# A nanobody against DNA-(apurinic or apyrimidinic site) lyase

The target is a DNA-(apurinic or apyrimidinic site) lyase from Actinomycetes.

Target sequence: MPEGDAVWRTARRLHDALAGQPLVGVDLRWSRLPAVELHGLRTLEVRPRGKHILHRVESGWTIHSHLRMDGSWRTMPTAKVTPRTARHPDIRAIVATAEQAAIGWRLGMLDVVRTRDEPSLVGHLGPDLLGDDWDTSEAARRLRSTGPTPIGAALLDQRNLAGLGTIWTSEPLHECGIDPWRPVEEIDEPTLRGLLEVAHRMLGDSVVHRLHRMQVYGRHGRPCPRCGTPLVRKEIGTAPNDRLVTYCPGCQRN

Starting nanobody, numbered sequentially along the chain: QVQLVESGGGSVQAGGSLRLSCAASGNTADIWAMGWFRQGPGKEREGVASINVVWGKTYYTDSVKGRFTISQDNAKNTIYLQMNSLKPEDTAMYFCAGYTGLSDYLTDPSEVDYWGRGTQVTVSS

Backbone model:
């Protein structure tokens, strides 16, 4: 499941493949797209915002996508894109320059909007952990406004801060020894800011490294690498927004 | 090695309807899209309507939106152009077009890889 680090790497790959060149093919398989012609327009940039991908083109248009659970974008030489490739039922988008094509697989969201209207898609998001303007103080303020909300659920809420999923909620909480169910209001300011800085660092490190040694994520039932207690996977938050986090009940006491 | 054969042209009074067909034969596996261009007397060839035969997305020039409908029968490698509410300015030779590369499939005839011979549509006042 893509989190902010995977989305960031994807947006960078799309930017490197597409920016500065006119689009020669734009085939979007989504039923509610506006009737707008993007052929011949240049890609200005491809940027992440939390888990959203914002592909900005000339004349004030943005192709927006979200990978959700299973989505991905892949790049390949345009000359290798064939009708046979495009017939695969999981392909939802082809966006191509003369040299490089971006192929969208199982995209969870796809839209075309005016660039000035991006706030209708992403304006509700908190500070982006991978954004150039990341603001630990603003993220802490938003988290504290949730009051009794468990810290693990508050971190997963993209309105408080953008980019965390279950991997990059579970791993920082374990590093800091914090119980995922501890109410945010019970966490003192230095501890909360320290947690946010650890999450920011871990997510930042992840965008430069493709392989990680997880301490807890994906290791439920195995010994905690710090204390040996069997790791537990448990739902946090309330349905339908509950998510599975992994933690150590032995050493994540506060 | 793709051949495109049009049919269904003819004469009709303004307000009438016609349905054009274009059947593709030969090595059709590499076709991304098929469509229609038209050329009136003393005018340049212009795009009318096209369909991406892989995903079924349709494209229309502004002057025909709401009046013309392009569709496909994949089993027969055939596209259709249903032309309703015809006007004298729709009078033209209509050419089937086939595309083997990515394109907007509508505006640039130089992107077309295969052309049919054309079928005449005449709309009288």
């Amino acid at each position: 499941m893509p989190e902010g680090d995977a989305v960031w790497r994807t947006a960078r790959r799309l930017h490197d493949a597409l920016a500065g060149q006119p689009l020669v093919g734009v085939d979007l398989r989504w039923s509610r797209l506006p009737a707008v012609e993007l052929h011949g327009l240049r890609t200005l940039e491809v940027r992440p915002r939390g888990k959203h991908i914002l592909h900005r083109v000339e004349s004030g248009w943005t192709i927006h996508s979200h990978l959700r659970m299973d989505g991905s974008w892949r790049t390949m030489p345009t000359a290798k894109v064939t009708p046979r490739t495009a017939r695969h039922p999981d392909i939802r988008a082809i966006v191509a320059t003369a040299e490089q094509a971006a192929i969208g697989w199982r995209l969870g969201m796809l839209d075309v909007v005016r660039t000035r209207d991006e706030p209708s898609l992403v304006g509700h998001l908190g500070p982006d952990l991978l954004g150039d303007d990341w603001d630990t103080s603003e993220a802490a303020r938003r988290l504290r406004s949730t009051g009794p909300t468990p810290i693990g659920a508050a971190l997963l809420d993209q309105r408080n801060l953008a980019g965390l999923g279950t991997i990059w909620t579970s791993e920082p909480l374990h590093e800091c020894g914090i119980d995922p169910w501890r109410p945010v209001e019970e966490i003192d300011e230095p501890t909360l800011r320290g947690l946010l800085e650890v999450a920011h660092r871990m997510l930042g490190d992840s965008v430069v490294h493709r392989l990680h040694r997880m301490q807890v994520y994906g290791r439920h039932g195995r010994p905690c690498p710090r204390c040996g207690t069997p790791l537990v996977r448990k739902e946090i938050g309330t349905a339908p927004n509950d998510r599975l986090v992994t933690y150590c009940p032995g050493c994540q006491r506060n | 090695q793709v051949q495109l054969v049009e049919s269904g042209g003819g004469s009709v009074q303004a307000g009438g309807s016609l349905r054009l067909s274009c059947a593709a034969s030969g090595n059709t596996a590499d076709i991304w899209a098929m469509g229609w261009f038209r050329q009136g007397p003393g005018k340049e060839r212009e795009g009318v309507a096209s369909i991406n035969v892989v995903w079924g997305k349709t494209y229309y020039t502004d002057s025909v939106k709401g009046r013309f409908t392009i569709s496909q029968d994949n089993a027969k490698n055939t596209i259709y152009l249903q032309m309703n509410s015809l006007k004298p300015e729709d009078t033209a030779m209509y050419f089937c077009a086939g595309y083997t590369g990515l394109s907007d499939y509508l505006t640039d005839p130089s992107e077309v890889d295969y052309w049919g011979r054309g079928t005449q549509v005449t709309v009288s006042s």

Every structure here is predicted, and every binding outcome is computed from those models rather than measured.

## CDR1 and CDR3 side chains

Trial 1. With the starting nanobody as the template, what does Ala29→Val in CDR1 do?

Result: Predicted binding is reduced. Ala29 only grazes the target's Pro83 and Arg87, and with valine the nanobody cannot be placed reliably. The branched side chain may crowd the loop or change its shape.

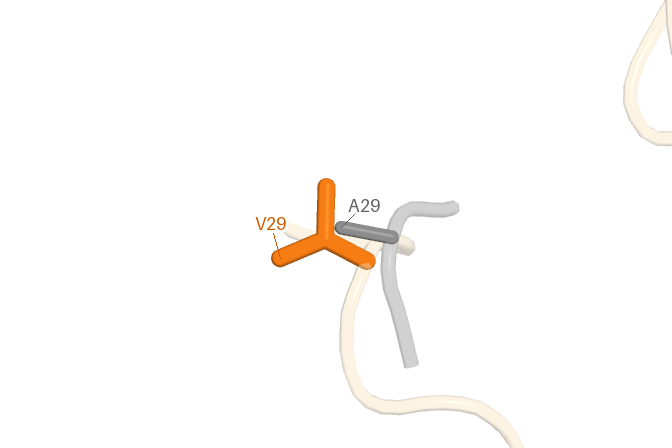
Ala29→Val, with the old side chain gray and the new one orange; target residues, blue in these close-ups, are too distant to appear here. Throughout, dashed lines are the polar contacts of just the one model drawn; some don't hold up in repeat predictions, and the text doesn't count them.

Trial 2. How does Asp104→Glu in CDR3 fare?

Result: The mutation is predicted to destabilize the complex. Asp104 rests against the target's His39, whereas the glutamate variant has no dependable binding geometry. The longer side chain may carry its negative charge into a less favorable spot.

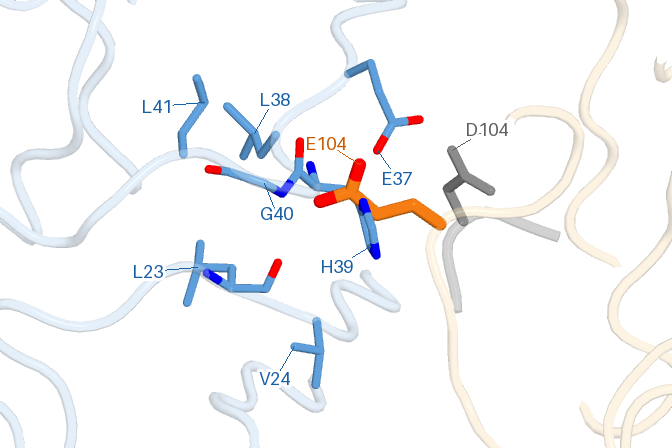
Asp104→Glu beside target residues including Val24, Glu37 and His39.

Trial 3. What about Asp104→Asn, which keeps the size and removes the charge?

Result: Predicted binding is essentially unchanged, and the template keeps aspartate. Asn104 hydrogen-bonds to the target's His39, while the nanobody's Ser103 loses its backbone hydrogen bond with target Val24. The charge at position 104 appears dispensable.

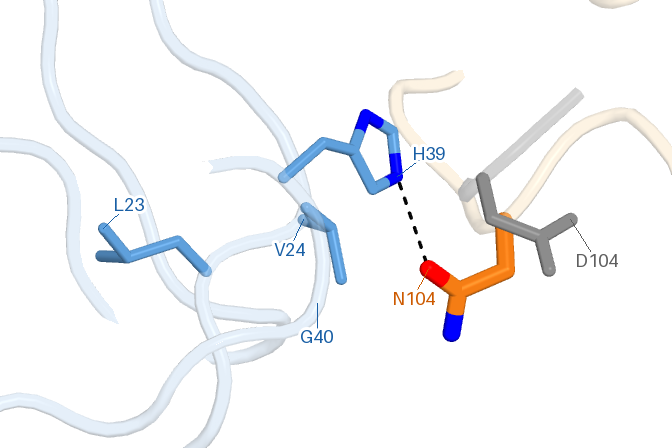
Asp104→Asn with target Leu23, Val24, His39 and Gly40.

## The target helix around Pro83

Trial 4. What follows from Val54→Thr in CDR2?

Result: Predicted binding is sharply reduced. Val54 lies against Pro83, Ala86 and Arg87 on a target helix, and the variant's placement is uncertain. Threonine has nearly the same shape but trades a methyl group for a hydroxyl, which suggests that this patch needs a nonpolar partner.

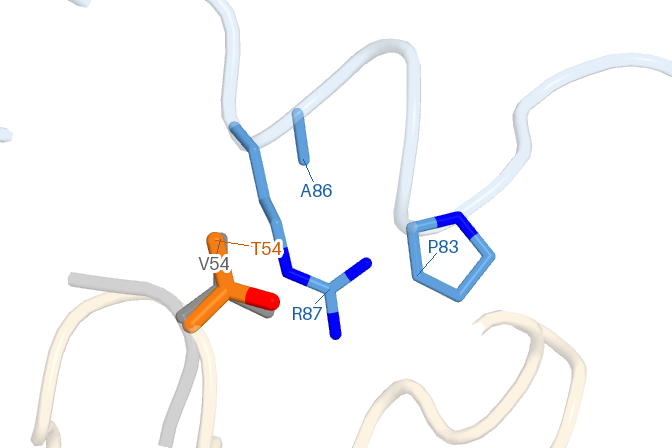
Val54→Thr with target Pro83, Ala86 and Arg87.

Trial 5. And Val54→Gly?

Result: This mutation is predicted to destabilize the complex greatly. Glycine has no side chain to cover the helix as valine does, and no convincing bound arrangement emerges. A more flexible loop may add to the cost.

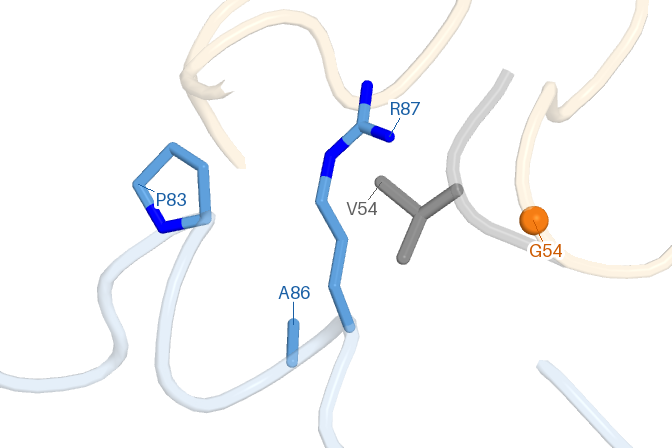
Val54→Gly beside target Pro83, Ala86 and Arg87.

Trial 6. What is the effect of Trp32→Ser in CDR1?

Result: There is a large reduction in predicted binding. Trp32 spreads across the target's Val81, Thr82, Pro83, Ala86 and Ile94, and without it the model cannot settle on a complex. A small, polar serine probably leaves this mostly nonpolar surface uncovered.

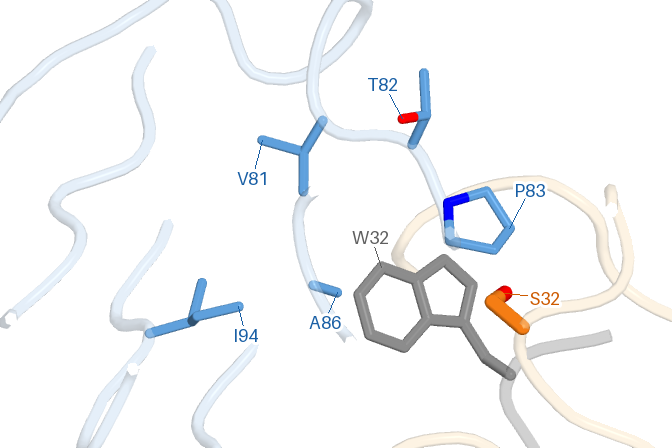
Trp32→Ser with target Val81, Thr82, Pro83, Ala86 and Ile94.

## The target strand around Asp27

Trial 7. How does the complex respond to Tyr59→Glu in CDR2?

Result: Predicted binding is greatly reduced. Tyr59 hydrogen-bonds to the target's Asp27, while the variant has no reliable placement. A charged glutamate cannot donate that bond and may repel the aspartate.

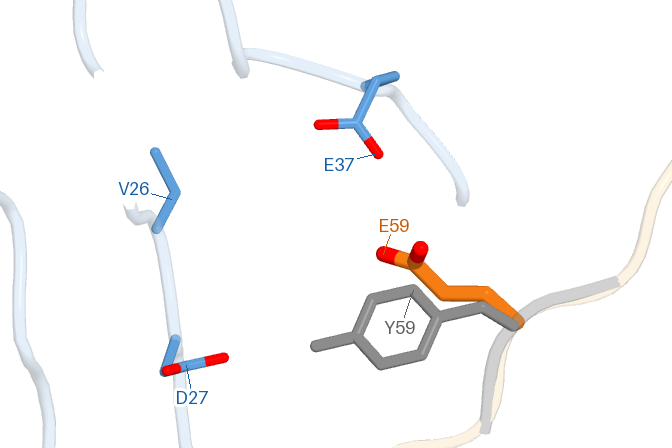
Tyr59→Glu with target Val26, Asp27 and Glu37.

Trial 8. What happens with Val54→Leu + Tyr59→His + Leu102→Tyr?

Result: The set is predicted to destabilize the complex severely. In the template, Val54 meets the target helix, Tyr59 bonds to target Asp27, and Leu102 sits over target Gly25. The variant's model is too uncertain to show new contacts, and no single mutation can be blamed.

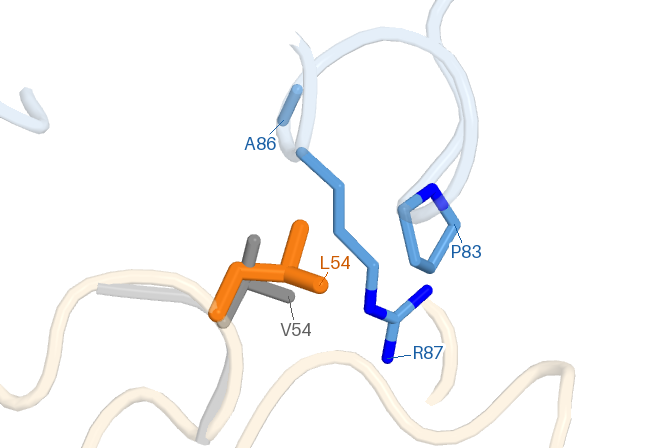
Val54→Leu with target Pro83, Ala86 and Arg87.

Trial 9. How does Lys57→Tyr + Tyr59→His + Leu102→Met compare with the template?

Result: Predicted binding is much reduced. The template's Lys57 has no consistent target partner, but the other mutations alter residues that touch the strand, and the bound arrangement becomes unclear. Tyr59→His, shared with the previous trial, is a suspect, though neither trial isolates it.

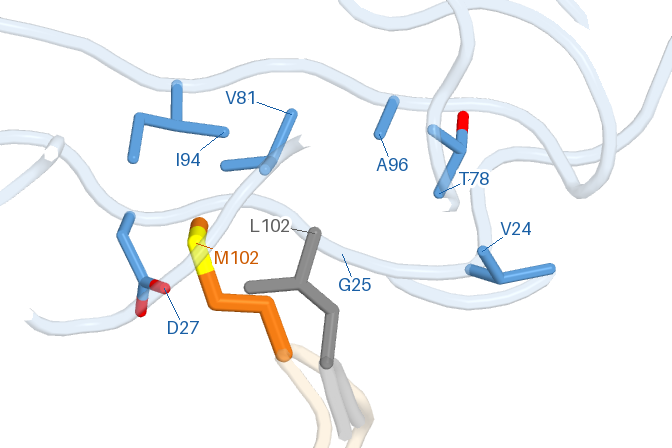
Leu102→Met among target residues including Gly25, Thr78, Val81 and Ile94.

Trial 10. What does Trp55→Met in CDR2 do?

Result: Strong destabilization is predicted. Trp55 touches the target's Asp27, Leu28, Arg29, Ile91, Ala93 and Ile94, and hydrogen-bonds to the backbone of Ala86. The variant cannot be positioned with confidence. Methionine is nonpolar but lacks the broad ring and its NH donor, so hydrophobicity alone seems insufficient.

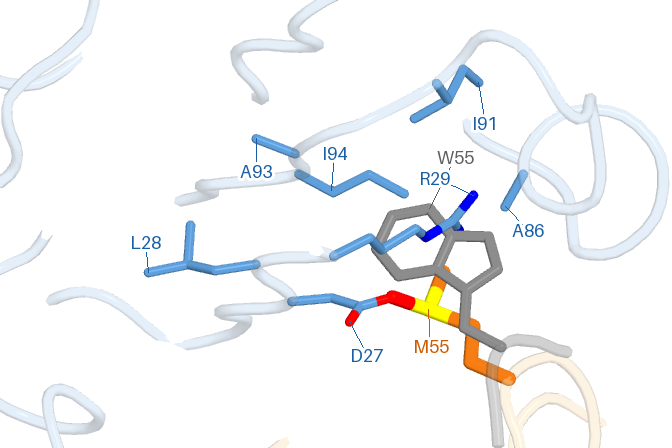
Trp55→Met among target residues including Asp27, Arg29, Ala86 and Ile94.

## The CDR3 loop

Trial 11. What follows from Gly101→Arg?

Result: Predicted binding is improved, and this variant becomes the template. Neither glycine nor arginine contacts the target consistently, and the nanobody's Ser103 loses its backbone hydrogen bond with target Val24. The contacts do not explain the gain.

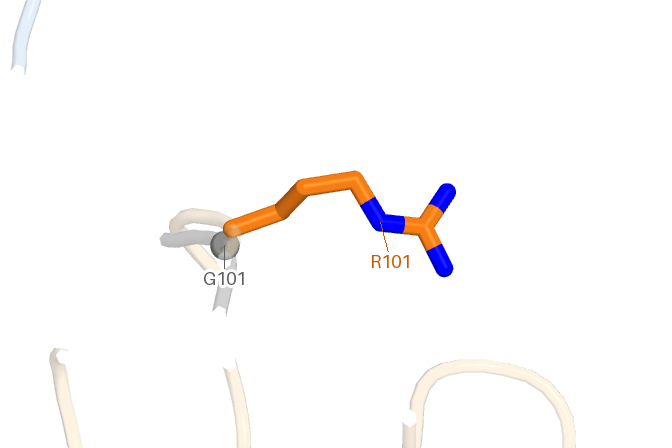
Gly101→Arg, with no target residue near enough to draw.

Trial 12. On the template carrying Arg101, how does Asp104→Gln fare?

Result: Predicted binding is about the same, so aspartate stays. Position 104 moves its contact from target His39 to Val24. Among other shifts, the nanobody's Trp32 gains a hydrogen bond to the backbone of target Val81, while Asn52 loses its bond to target Asp27. Since glutamine is as long as glutamate, length alone is unlikely to explain trial 2, although the templates differ.

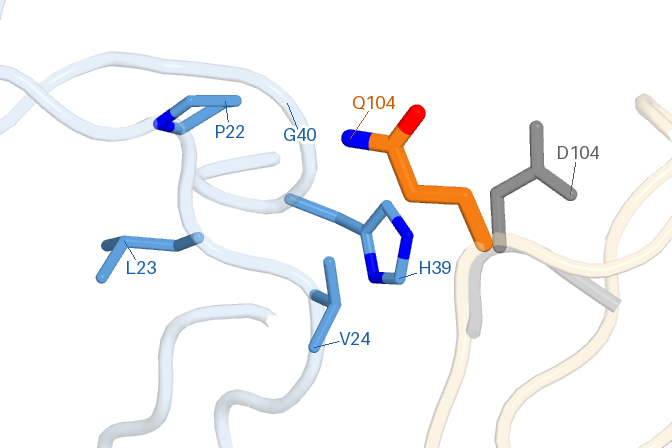
Asp104→Gln beside target residues including Val24 and His39.

## CDR2 between strand and helix

Trial 13. What is the effect of Tyr59→Asn?

Result: The mutation is predicted to destabilize the complex. Asparagine makes no lasting target contact and is probably too short to reach Asp27 as tyrosine does. The nanobody's Asn52 also lets go of target Asp27, while Trp55 switches its hydrogen bond from the target's Ala86 backbone to that aspartate.

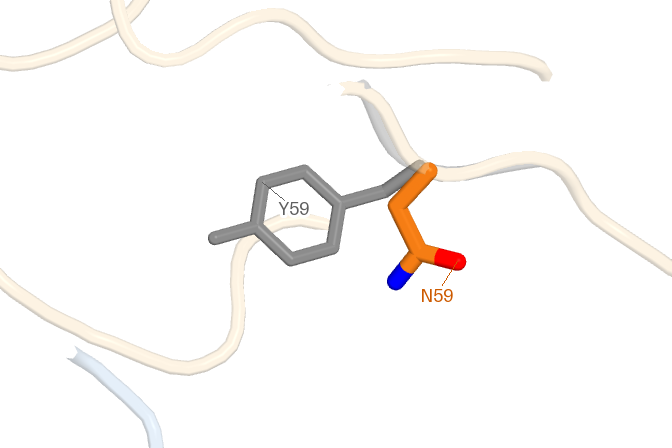
Tyr59→Asn, with no target residue close enough to show.

Trial 14. What happens with Asn52→Asp + Val54→Phe + Tyr59→Pro?

Result: Predicted binding is heavily reduced. Asn52 and Tyr59 both hydrogen-bond to target Asp27 in the template, and the variant yields no trustworthy complex. Aspartate could repel Asp27, phenylalanine could crowd the helix that Val54 touches, and proline could distort the backbone, but these effects cannot be separated.

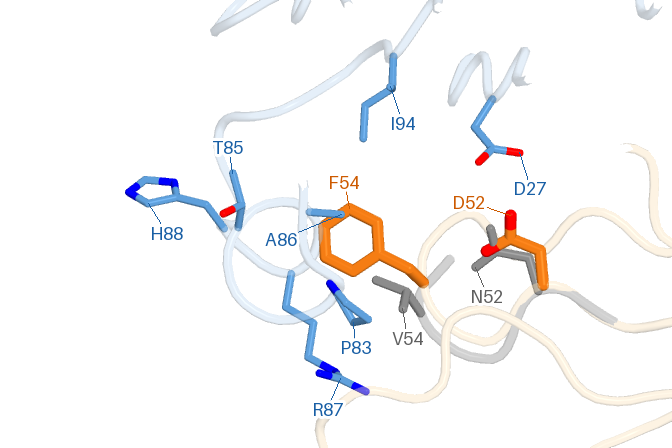
Asn52→Asp + Val54→Phe with target residues including Asp27, Pro83, Ala86 and Arg87.

Trial 15. How does the complex respond to Trp55→Glu?

Result: A large destabilization is predicted. Tryptophan's broad contact gives way to an uncertain placement. Glutamate is probably a poor match for both the target's nonpolar Ile94 and its acidic Asp27.

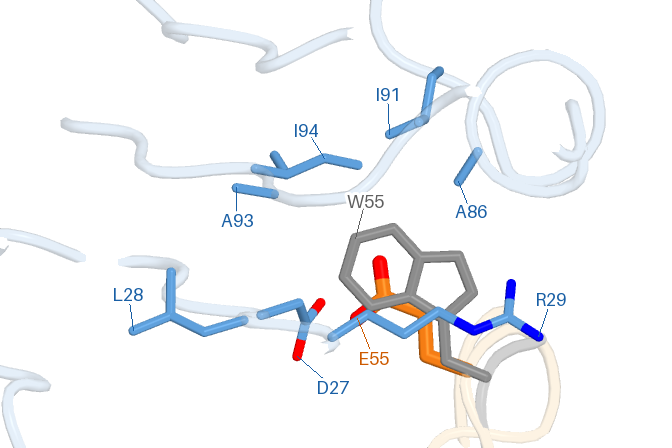
Trp55→Glu among target residues including Asp27, Arg29, Ile91 and Ile94.

## Across the binding loops

Trial 16. What does Ala29→Ser + Tyr99→Gln + Leu106→Met do?

Result: The combination is predicted to stabilize the complex greatly, and all three mutations join Arg101 in the template. Ser29 only brushes target Pro83, much as alanine does, and positions 99 and 106 have no persistent target contact before or after.

Elsewhere, the nanobody's Val53 backbone gains a hydrogen bond to target Arg87, Trp55 reaches target Gly25, and Leu102 meets target Thr78. Asn52 loses its bond to target Asp27, and Trp55 gives up its contact with target Arg29 and its bond to the Ala86 backbone. The mutations may act indirectly by reseating the loops, and none can take the credit alone.

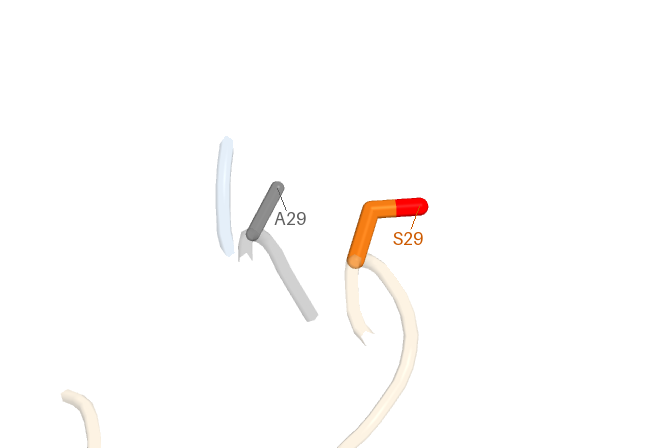
Ala29→Ser, with no target residue within drawing range.

Trial 17. On this template, what follows from Trp55→Val?

Result: Predicted binding is reduced, so tryptophan stays. Trp55 covers the target's Gly25, Asp27 and Ile94, whereas valine reaches only Asp27. The nanobody also loses the contacts of Val54 with target Ala86 and Leu102 with target Thr78, along with the hydrogen bond from Asp104 to target His39. The large ring may therefore help seat the surrounding interface.

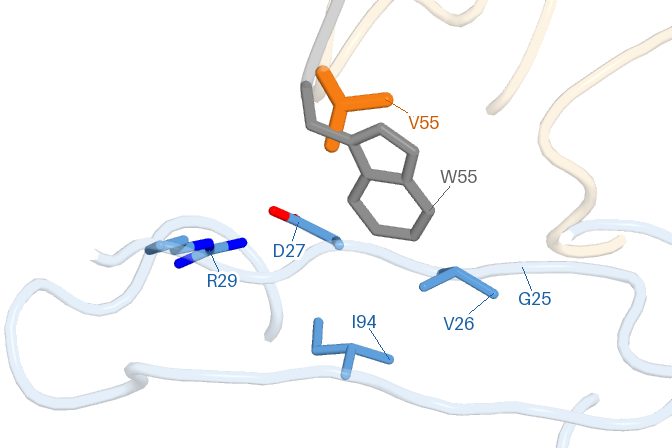
Trp55→Val with target Gly25, Val26, Asp27, Arg29 and Ile94.

## The whole interface

The best design comes from trial 16 and carries Ala29→Ser + Tyr99→Gln + Gly101→Arg + Leu106→Met. Its predicted binding is greatly improved over the start, and its interface is modelled with confidence.

Final sequence: QVQLVESGGGSVQAGGSLRLSCAASGNTSDIWAMGWFRQGPGKEREGVASINVVWGKTYYTDSVKGRFTISQDNAKNTIYLQMNSLKPEDTAMYFCAGQTRLSDYMTDPSEVDYWGRGTQVTVSS

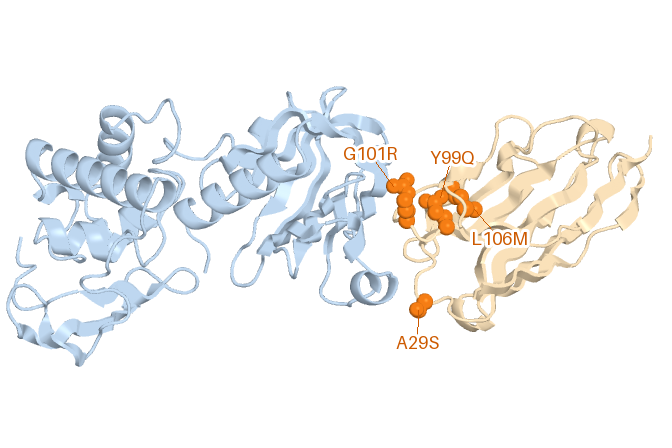
The final complex, with the target pale blue, the nanobody pale orange and the side chains that differ from the start as orange spheres.

## What this target wants from a binder

The predictions favor a largely nonpolar core built from the nanobody's Trp32, Val54 and Trp55. Position 32 suits a broad aromatic ring over the target's Val81, Thr82, Pro83 and Ala86. Position 54 suits a compact, nonpolar side chain against the helix, and position 55 a large ring spanning target Gly25, Asp27 and Ile94.

Polar contacts border this core in the final model. The nanobody's Lys57 forms a salt bridge with target Glu37, and Tyr105 hydrogen-bonds to the same residue. Asp104 bonds to the target's His39 and the backbone of Val24 and Val26, though it lies near the like charge of Glu37; neutral amides serve about as well on earlier templates. Tyrosine is favored at position 59 over the replacements tried, even though its bond to target Asp27 is not among the final contacts.

The predictions argue against shrinking either tryptophan, making position 54 polar or removing its side chain, putting valine at 29, or placing glutamate at 55, 59 or 104. They favor keeping the core and adjusting positions with little direct target contact: arginine at 101, and Ser29, Gln99 and Met106 as a set.